Client: This site on a PepSY domain-containing protein mixes exposed backbone, hydrophobic patches and charges of both signs. How can an antibody cover the greasy parts while satisfying the polar groups between them?

The target is: MRLVWLVIAMWGMMGAASAQSATAALQNCLPPREMQEAVASKGVVAPAMAVMTARRQVPNADVVRANLCRSSDTLVYVIMALQKDGRIVQVMIDGSTGRVKSVH

The starting antibody Fv is: VH: QVQLVQSGAEVKKPGSSVKVSCKASGYTFTDYLINWVRQAPGQGLEYLGIISSRSGSTNYNEKFKGRVTITADKSTSTAYMELSSLRSEDTAVYYCARERRIDVFEDPAFSVWGQGTMVTVSS VL: DVVMTQSPLSLPVTLGQPASISCRSSQSLLKSNGFTFLYWFQQRPGQSPRRLIYQISNRASGVPDRFSGSGSGTDFTLKISRVEAEDVGVYYCMQLDISNITFGQGTKLEIK

A model of the two together, with the target as the first chain:
């Protein structure tokens, strides 16, 4: 158990370029009021546009989780889509540009 | 106004199956997910699985995969949970709960619960 | 599986005094995908569970402001600033991932 923790910590540090960047970039997700303020100030694209973008990436799936989360100095939509076979696909979308950052 | 009304209590023998219904009213059934959880007497809550009322897509707790089947009937706005190969450990109150609204950012997850269905498994 | 461990399991409190319930996860709920879905529920005797807090710190509609949630990573706390008689019941934390939903074992709050 302790050796597994040390290995995970070392892996996290040694493999940091991609995995720790993603982890460090996603801090807290905004509560509804703060998200509404970000949308109203036009700091991010509309939530409906982010959902539509995610549905284009994952056709015939239902968006079942959606948050707006901090990523360093930016906001990122994090969207989870449930596919027909029960699999979950994650789509990350840049809040300011509406461009897809990742699909997993 | 928004309600989930479940079927009545059941007494079952080991090895049999039970199917619990959950009828939704006061909202658009196909806009939401439905969760199923259970609570053994004097114990905590345990998740069984989820269904999209829109697509019928499901995701199950691995512990129950192979024994649990969750379905939805759009025409009656009713979700069902069937548990097979019943054991005495399956004695519990079974709840349905409305999950997140599909394709939107609102988080009403677990904001509406059914009244519970007691299932007793005894010889 | 993410195991949620609550403490204490039994919490006798004097009316008007604060109460605090801890919930600890076996894995960080701040995953590489950024999701941290931690919920608190209240179950009064003989009733279905009721959502109190969603996403760590957001109070659900109709929940008094004496309830607050906080935490990050693996450690989460529900606080009641001033316990009232209606607060008697069992409190559960829950981590929510679409494929892996787990609950704490519950904390029974009683007035002493």

Consultant: Every structure and effect here is predicted by a model, with no binding measured. Numbering is sequential along each chain.

At the start, heavy-chain S52, R54 and S55 surround target D62. Heavy-chain E99 and D103 form salt bridges with target R65 and R55, respectively, and heavy-chain F105 lies in a largely hydrophobic patch around target M35, P47 and Y77. The light chain covers target V78, M80 and I88. Each variant is built on the best design so far, the incumbent, and compared with it.

Client: What happens with heavy-chain S52V and D103G?

Consultant: Predicted binding is about the same, so the starting design stays. Valine touches target D62 but cannot hydrogen-bond to it as serine does. Glycine gives up the salt bridge to target R55 while keeping the backbone pairing with target V63. It also removes a negative charge near target D62, which may offset the losses.

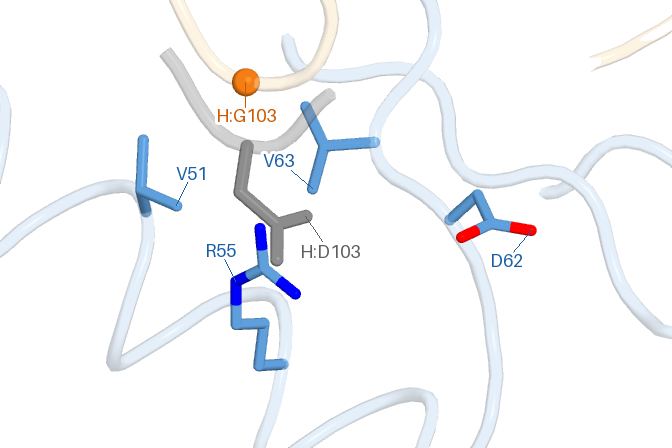
Heavy-chain D103G, with the old side chain in gray, the new residue in orange and target V51, R55, D62 and V63 in blue. Each close-up shows one of several predicted models, with close polar atoms joined by dashes; only those that persist from model to model count as bonds in the text.

Client: And heavy-chain S52F with light-chain S32I?

Consultant: Computed binding goes down. Phenylalanine trades the hydrogen bond to target D62 for packing, the pose shifts, and heavy-chain R54 loses its salt bridge to that aspartate. Isoleucine loses the serine's faint contact with target T23 and L26. The ring may crowd a polar site, though neither replacement is tested alone.

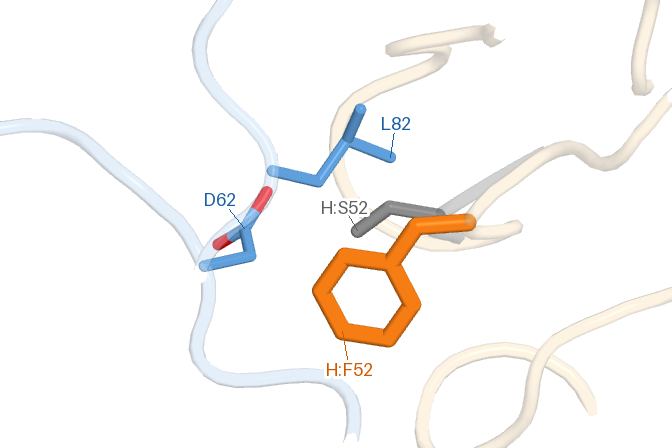
Heavy-chain S52F beside target D62 and L82.

Client: What about heavy-chain E99D with light-chain F35L?

Consultant: This variant scores above the incumbent, and both replacements carry forward. Leucine keeps the contacts with target V78 and M80 and adds N67, while heavy-chain R100 gains target V64. The shorter aspartate has no stable salt bridge to target R65 in this model. Improved packing may outweigh that loss.

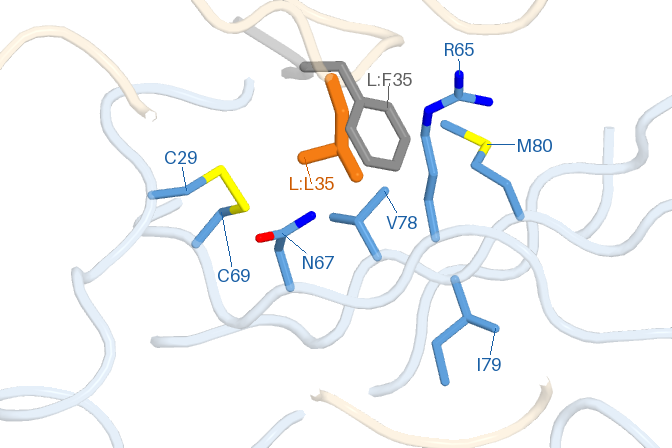
Light-chain F35L among target residues including N67, V78 and M80.

Client: How do heavy-chain S55N and light-chain L96W fare?

Consultant: Predicted binding is weaker. Asparagine preserves the hydrogen bond to target D62 and adds contact with K84, while tryptophan rests against target R65 as leucine does. The contacts do not explain the decline.

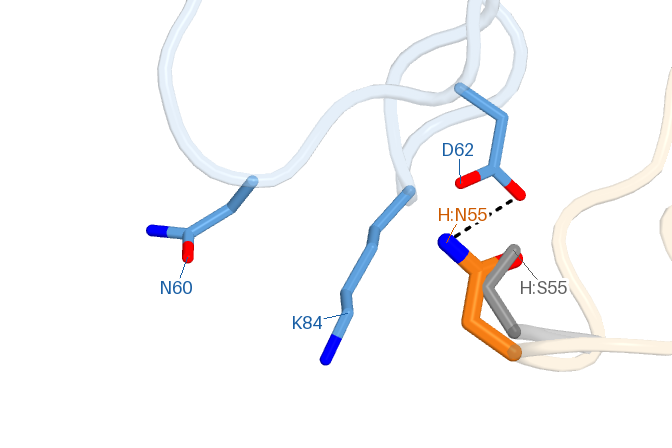
Heavy-chain S55N with target N60, D62 and K84.

Client: Take heavy-chain N59Y and R100V together.

Consultant: Computed binding falls sharply, and the model cannot place the antibody reliably. In the incumbent, heavy-chain N59 hydrogen-bonds to the backbone of target G86 and touches I88, while heavy-chain R100 lies along target V64, R65 and A66. A bulky ring or a short branched side chain might disrupt these fits, but there are no trustworthy new contacts to check.

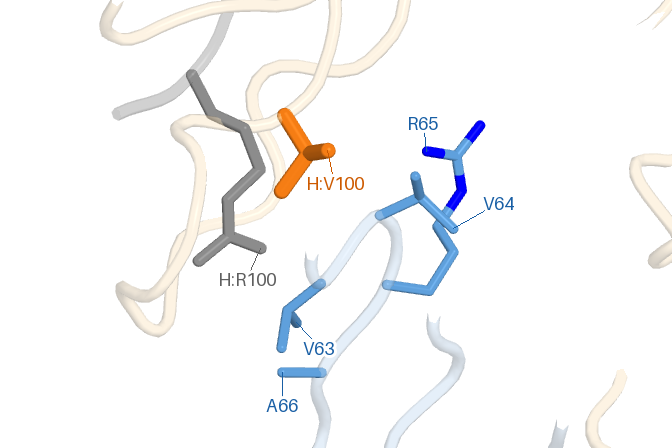
Heavy-chain R100V with target V63, V64, R65 and A66.

Client: What do heavy-chain N59S and F105L do?

Consultant: They score far below the incumbent. Serine only grazes target G86, losing the hydrogen bond and the I88 contact. Leucine keeps target M35, P47 and A66 but lets go of V51, N67, Y77 and I79. Two separate patches loosen together, and either could account for the drop.

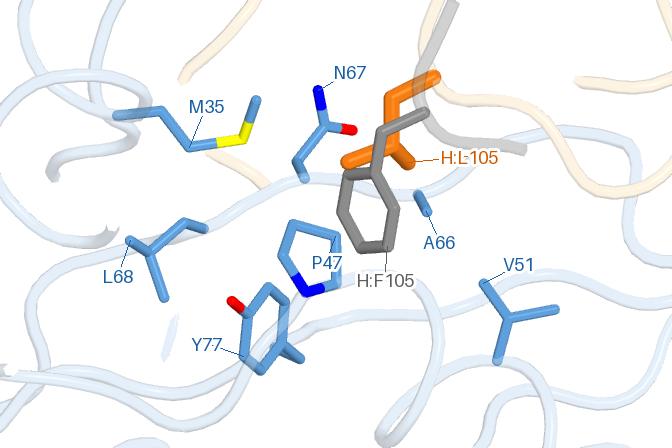
Heavy-chain F105L among target residues including M35, P47, A66 and Y77.

Client: And heavy-chain D103H with light-chain S99F?

Consultant: Predicted binding weakens. Histidine keeps the hydrogen bonds to target V63 but loses the salt bridge to R55. Phenylalanine meets target L82 and I88, where serine only brushes I88. Meanwhile, heavy-chain N59 loses its bond to target G86, and heavy-chain R100 comes away from target V64 and R65. The added packing apparently fails to repay these losses.

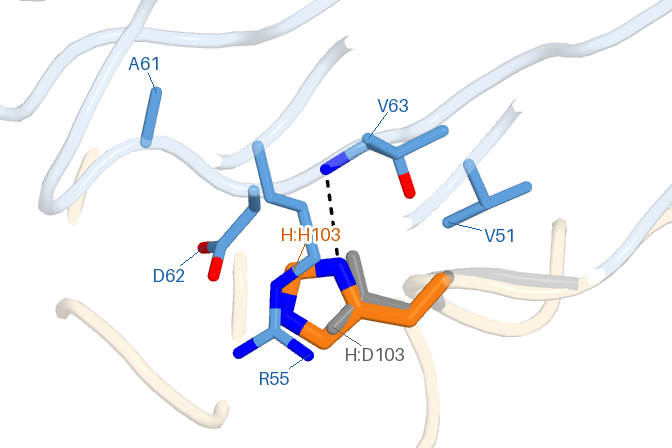
Heavy-chain D103H near target R55, D62 and V63.

Client: What comes of heavy-chain S52E with light-chain L30N?

Consultant: Computed binding goes down steeply, leaving no dependable pose. In the incumbent, the serine hydrogen-bonds to target D62 and the leucine touches target Q27. Glutamate would put a negative charge beside that aspartate, so repulsion is a plausible cause, though the light-chain replacement may contribute.

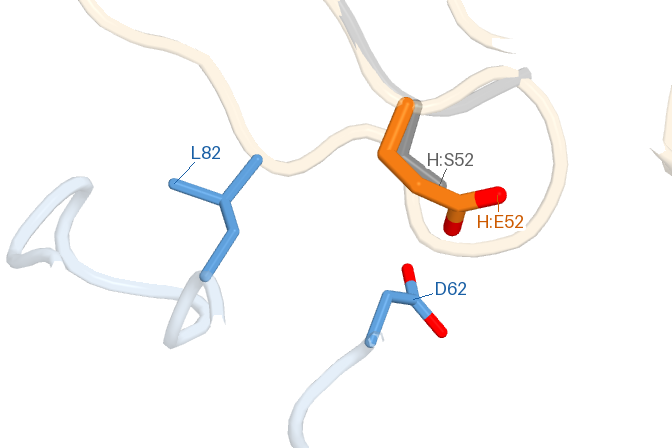
Heavy-chain S52E, laid onto the incumbent's pose, with target D62 and L82.

Client: How about heavy-chain R100Q and light-chain S99R?

Consultant: Predicted binding is stronger, making this the incumbent. Glutamine stays against target V64 and R65, though it loses A66, and removes a positive charge beside that target arginine. The new light-chain arginine turns a glancing contact with target I88 into packing and a hydrogen bond to its backbone. Either replacement, or both, could supply the gain.

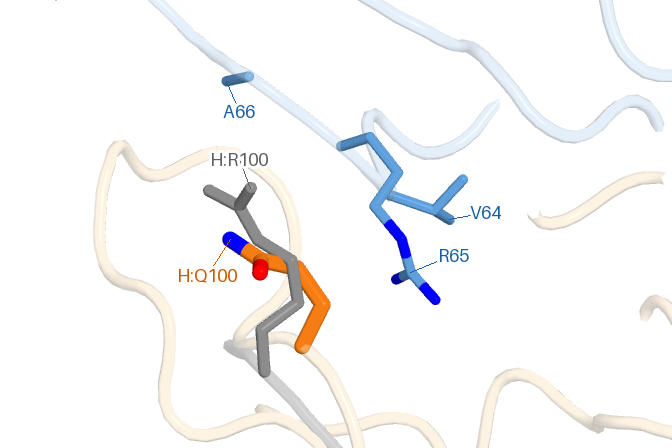
Heavy-chain R100Q alongside target V64, R65 and A66.

Client: What follows from light-chain F37S and R99I?

Consultant: The variant scores about level with the incumbent, which stays. Serine loses the ring's contacts with target C29 and N67. Isoleucine still touches target I88, without the hydrogen bond. New contacts elsewhere, including light-chain N33 against target M80 and light-chain L35 against target R65, may compensate.

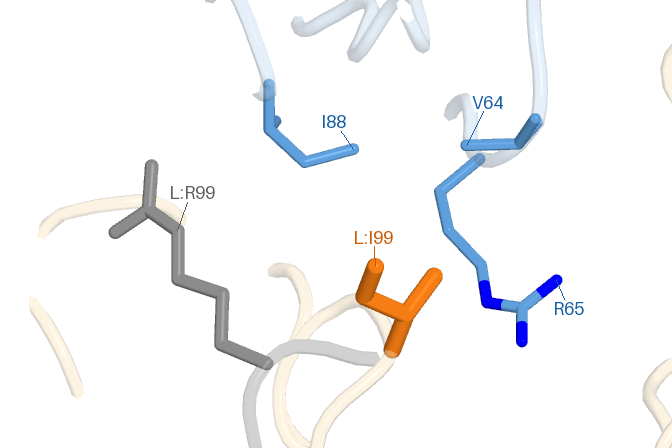
Light-chain R99I, with the old binder laid onto the new pose, near target V64, R65 and I88.

Client: And heavy-chain V104I with light-chain R99Y?

Consultant: Predicted binding is much weaker. Isoleucine, like valine, hardly reaches target A66. Tyrosine keeps contact with target I88 but loses the hydrogen bond, and light-chain I98 moves from target V64 and R65 to M80. The previous variant tolerates similar losses, so they do not explain a drop this large. A poor fit for the ring is one possibility.

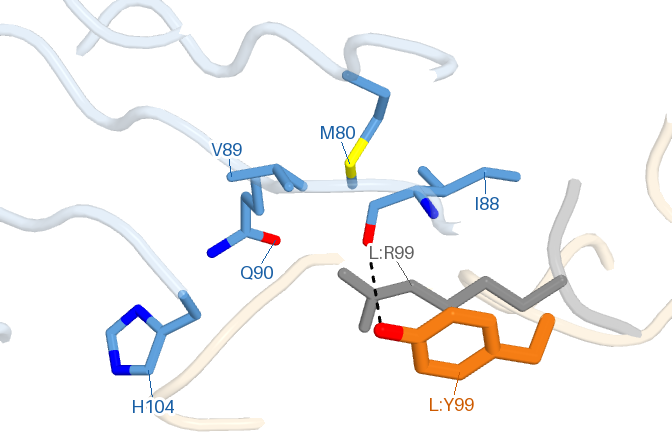
Light-chain R99Y among target residues including M80, I88 and Q90.

Client: What about heavy-chain S55T with light-chain G34R?

Consultant: Computed binding is essentially unchanged, and neither is kept. Threonine retains a hydroxyl and the hydrogen bond to target D62, adding some packing there. Arginine loses the glycine's backbone hydrogen bond to target Q90 and only skims L26 and Q90. The effects may be small, or they may cancel.

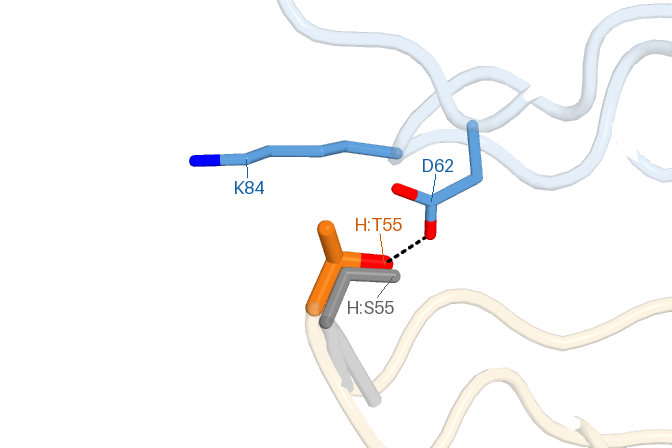
Heavy-chain S55T beside target D62 and K84.

Client: How do heavy-chain F105V and light-chain L35F compare?

Consultant: Computed binding goes up, and both carry forward. Valine holds target M35, P47, A66, N67 and Y77, giving up V51 and I79. Its neighbor, heavy-chain E106, now pairs backbone to backbone with target A66 and touches M35 and N67. The restored light-chain phenylalanine meets target L26, C29 and V78, just as leucine does in the incumbent. The compact valine may let its loop settle against the target strand, although its effect is not isolated.

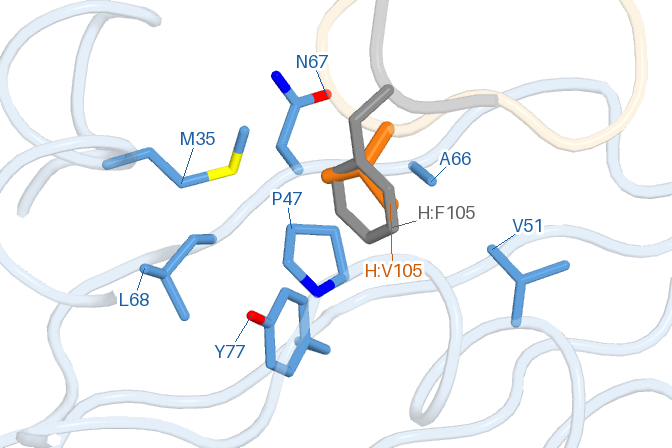
Heavy-chain F105V among target residues including M35, P47, A66, N67 and Y77.

Client: What happens with heavy-chain S57N and light-chain N58Y?

Consultant: That pair scores below the incumbent. Asparagine keeps the serine's contact with target L82, bonds to its backbone and reaches Q83 and K84. Tyrosine, at a position with no stable contact in the incumbent, bonds to the backbone of target C29 and touches P31. However, heavy-chain R54 loses its salt bridge to target D62, and heavy-chain S55 and E106 lose hydrogen bonds to target K84 and L68, respectively. The displaced interactions may be worth more than the new ones.

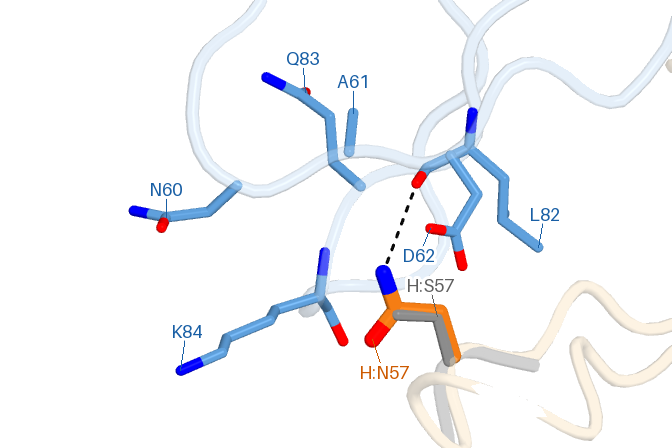
Heavy-chain S57N near target D62, L82, Q83 and K84.

Client: And heavy-chain S57N with light-chain R99S?

Consultant: Predicted binding is weaker. Asparagine makes the same new contacts, and the links from heavy-chain R54 to target D62 and from heavy-chain S55 to target K84 vanish again. Serine also gives up the arginine's hold on target I88. The recurring pattern suggests that asparagine disturbs its own loop, though it is never tried alone.

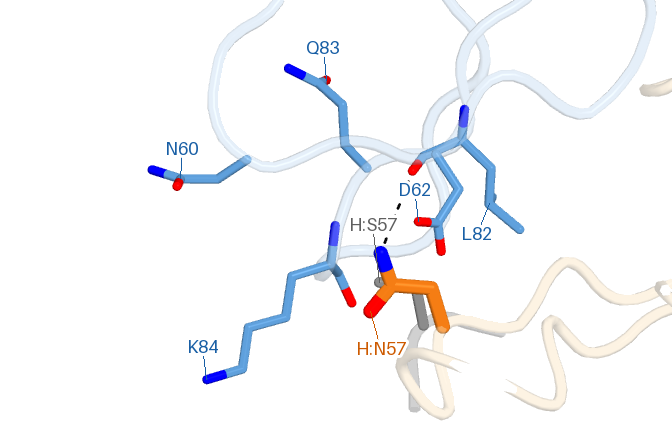
Heavy-chain S57N with target N60, D62, L82, Q83 and K84.

Client: Which design comes out best overall?

Consultant: The one carrying heavy-chain E99D, R100Q and F105V with light-chain S99R, light-chain position 35 having returned to phenylalanine. Its predicted binding is far stronger than the starting design's, and its interface is modelled with confidence.

Its sequence is: VH: QVQLVQSGAEVKKPGSSVKVSCKASGYTFTDYLINWVRQAPGQGLEYLGIISSRSGSTNYNEKFKGRVTITADKSTSTAYMELSSLRSEDTAVYYCARDQRIDVVEDPAFSVWGQGTMVTVSS VL: DVVMTQSPLSLPVTLGQPASISCRSSQSLLKSNGFTFLYWFQQRPGQSPRRLIYQISNRASGVPDRFSGSGSGTDFTLKISRVEAEDVGVYYCMQLDIRNITFGQGTKLEIK

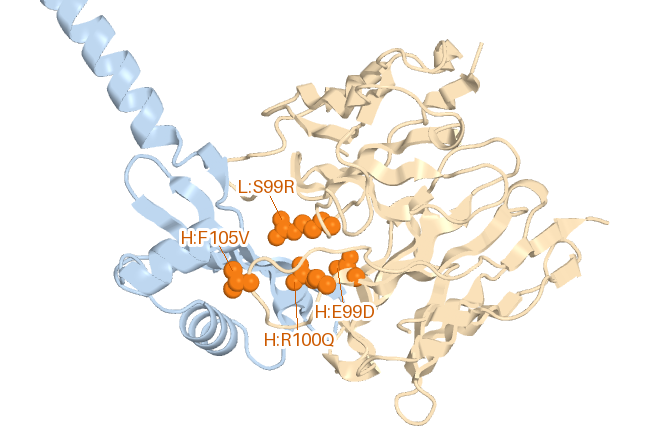
The whole final complex, with the target in pale blue, the binder in pale orange and the side chains that differ from the start as orange spheres.

Client: So what does this target want from a binder?

Consultant: The predictions favor hydrogen bonds to its exposed backbone. Heavy-chain D103, Q100 and E106 engage target V63, V64, A66 and L68, while heavy-chain N59 and light-chain R99 reach target G86 and I88.

Around target D62, they favor small hydroxyl side chains at heavy-chain 52 and 55, with heavy-chain R54 supplying the opposite charge. Acidic heavy-chain D99 and D103 pair with target R65 and R55 in the final model, although neither bridge appears indispensable. The hydrophobic patches suit a compact valine at heavy-chain 105, leucine or phenylalanine at light-chain 35, and isoleucine at light-chain 98.

Because the replacements come in pairs, the warnings are tentative. The predictions disfavor an acid or a ring at heavy-chain 52, asparagine at heavy-chain 57, tyrosine or serine in place of heavy-chain N59, and aromatics at light-chain 99. They also discourage adding contacts at the expense of the polar network already around target D62.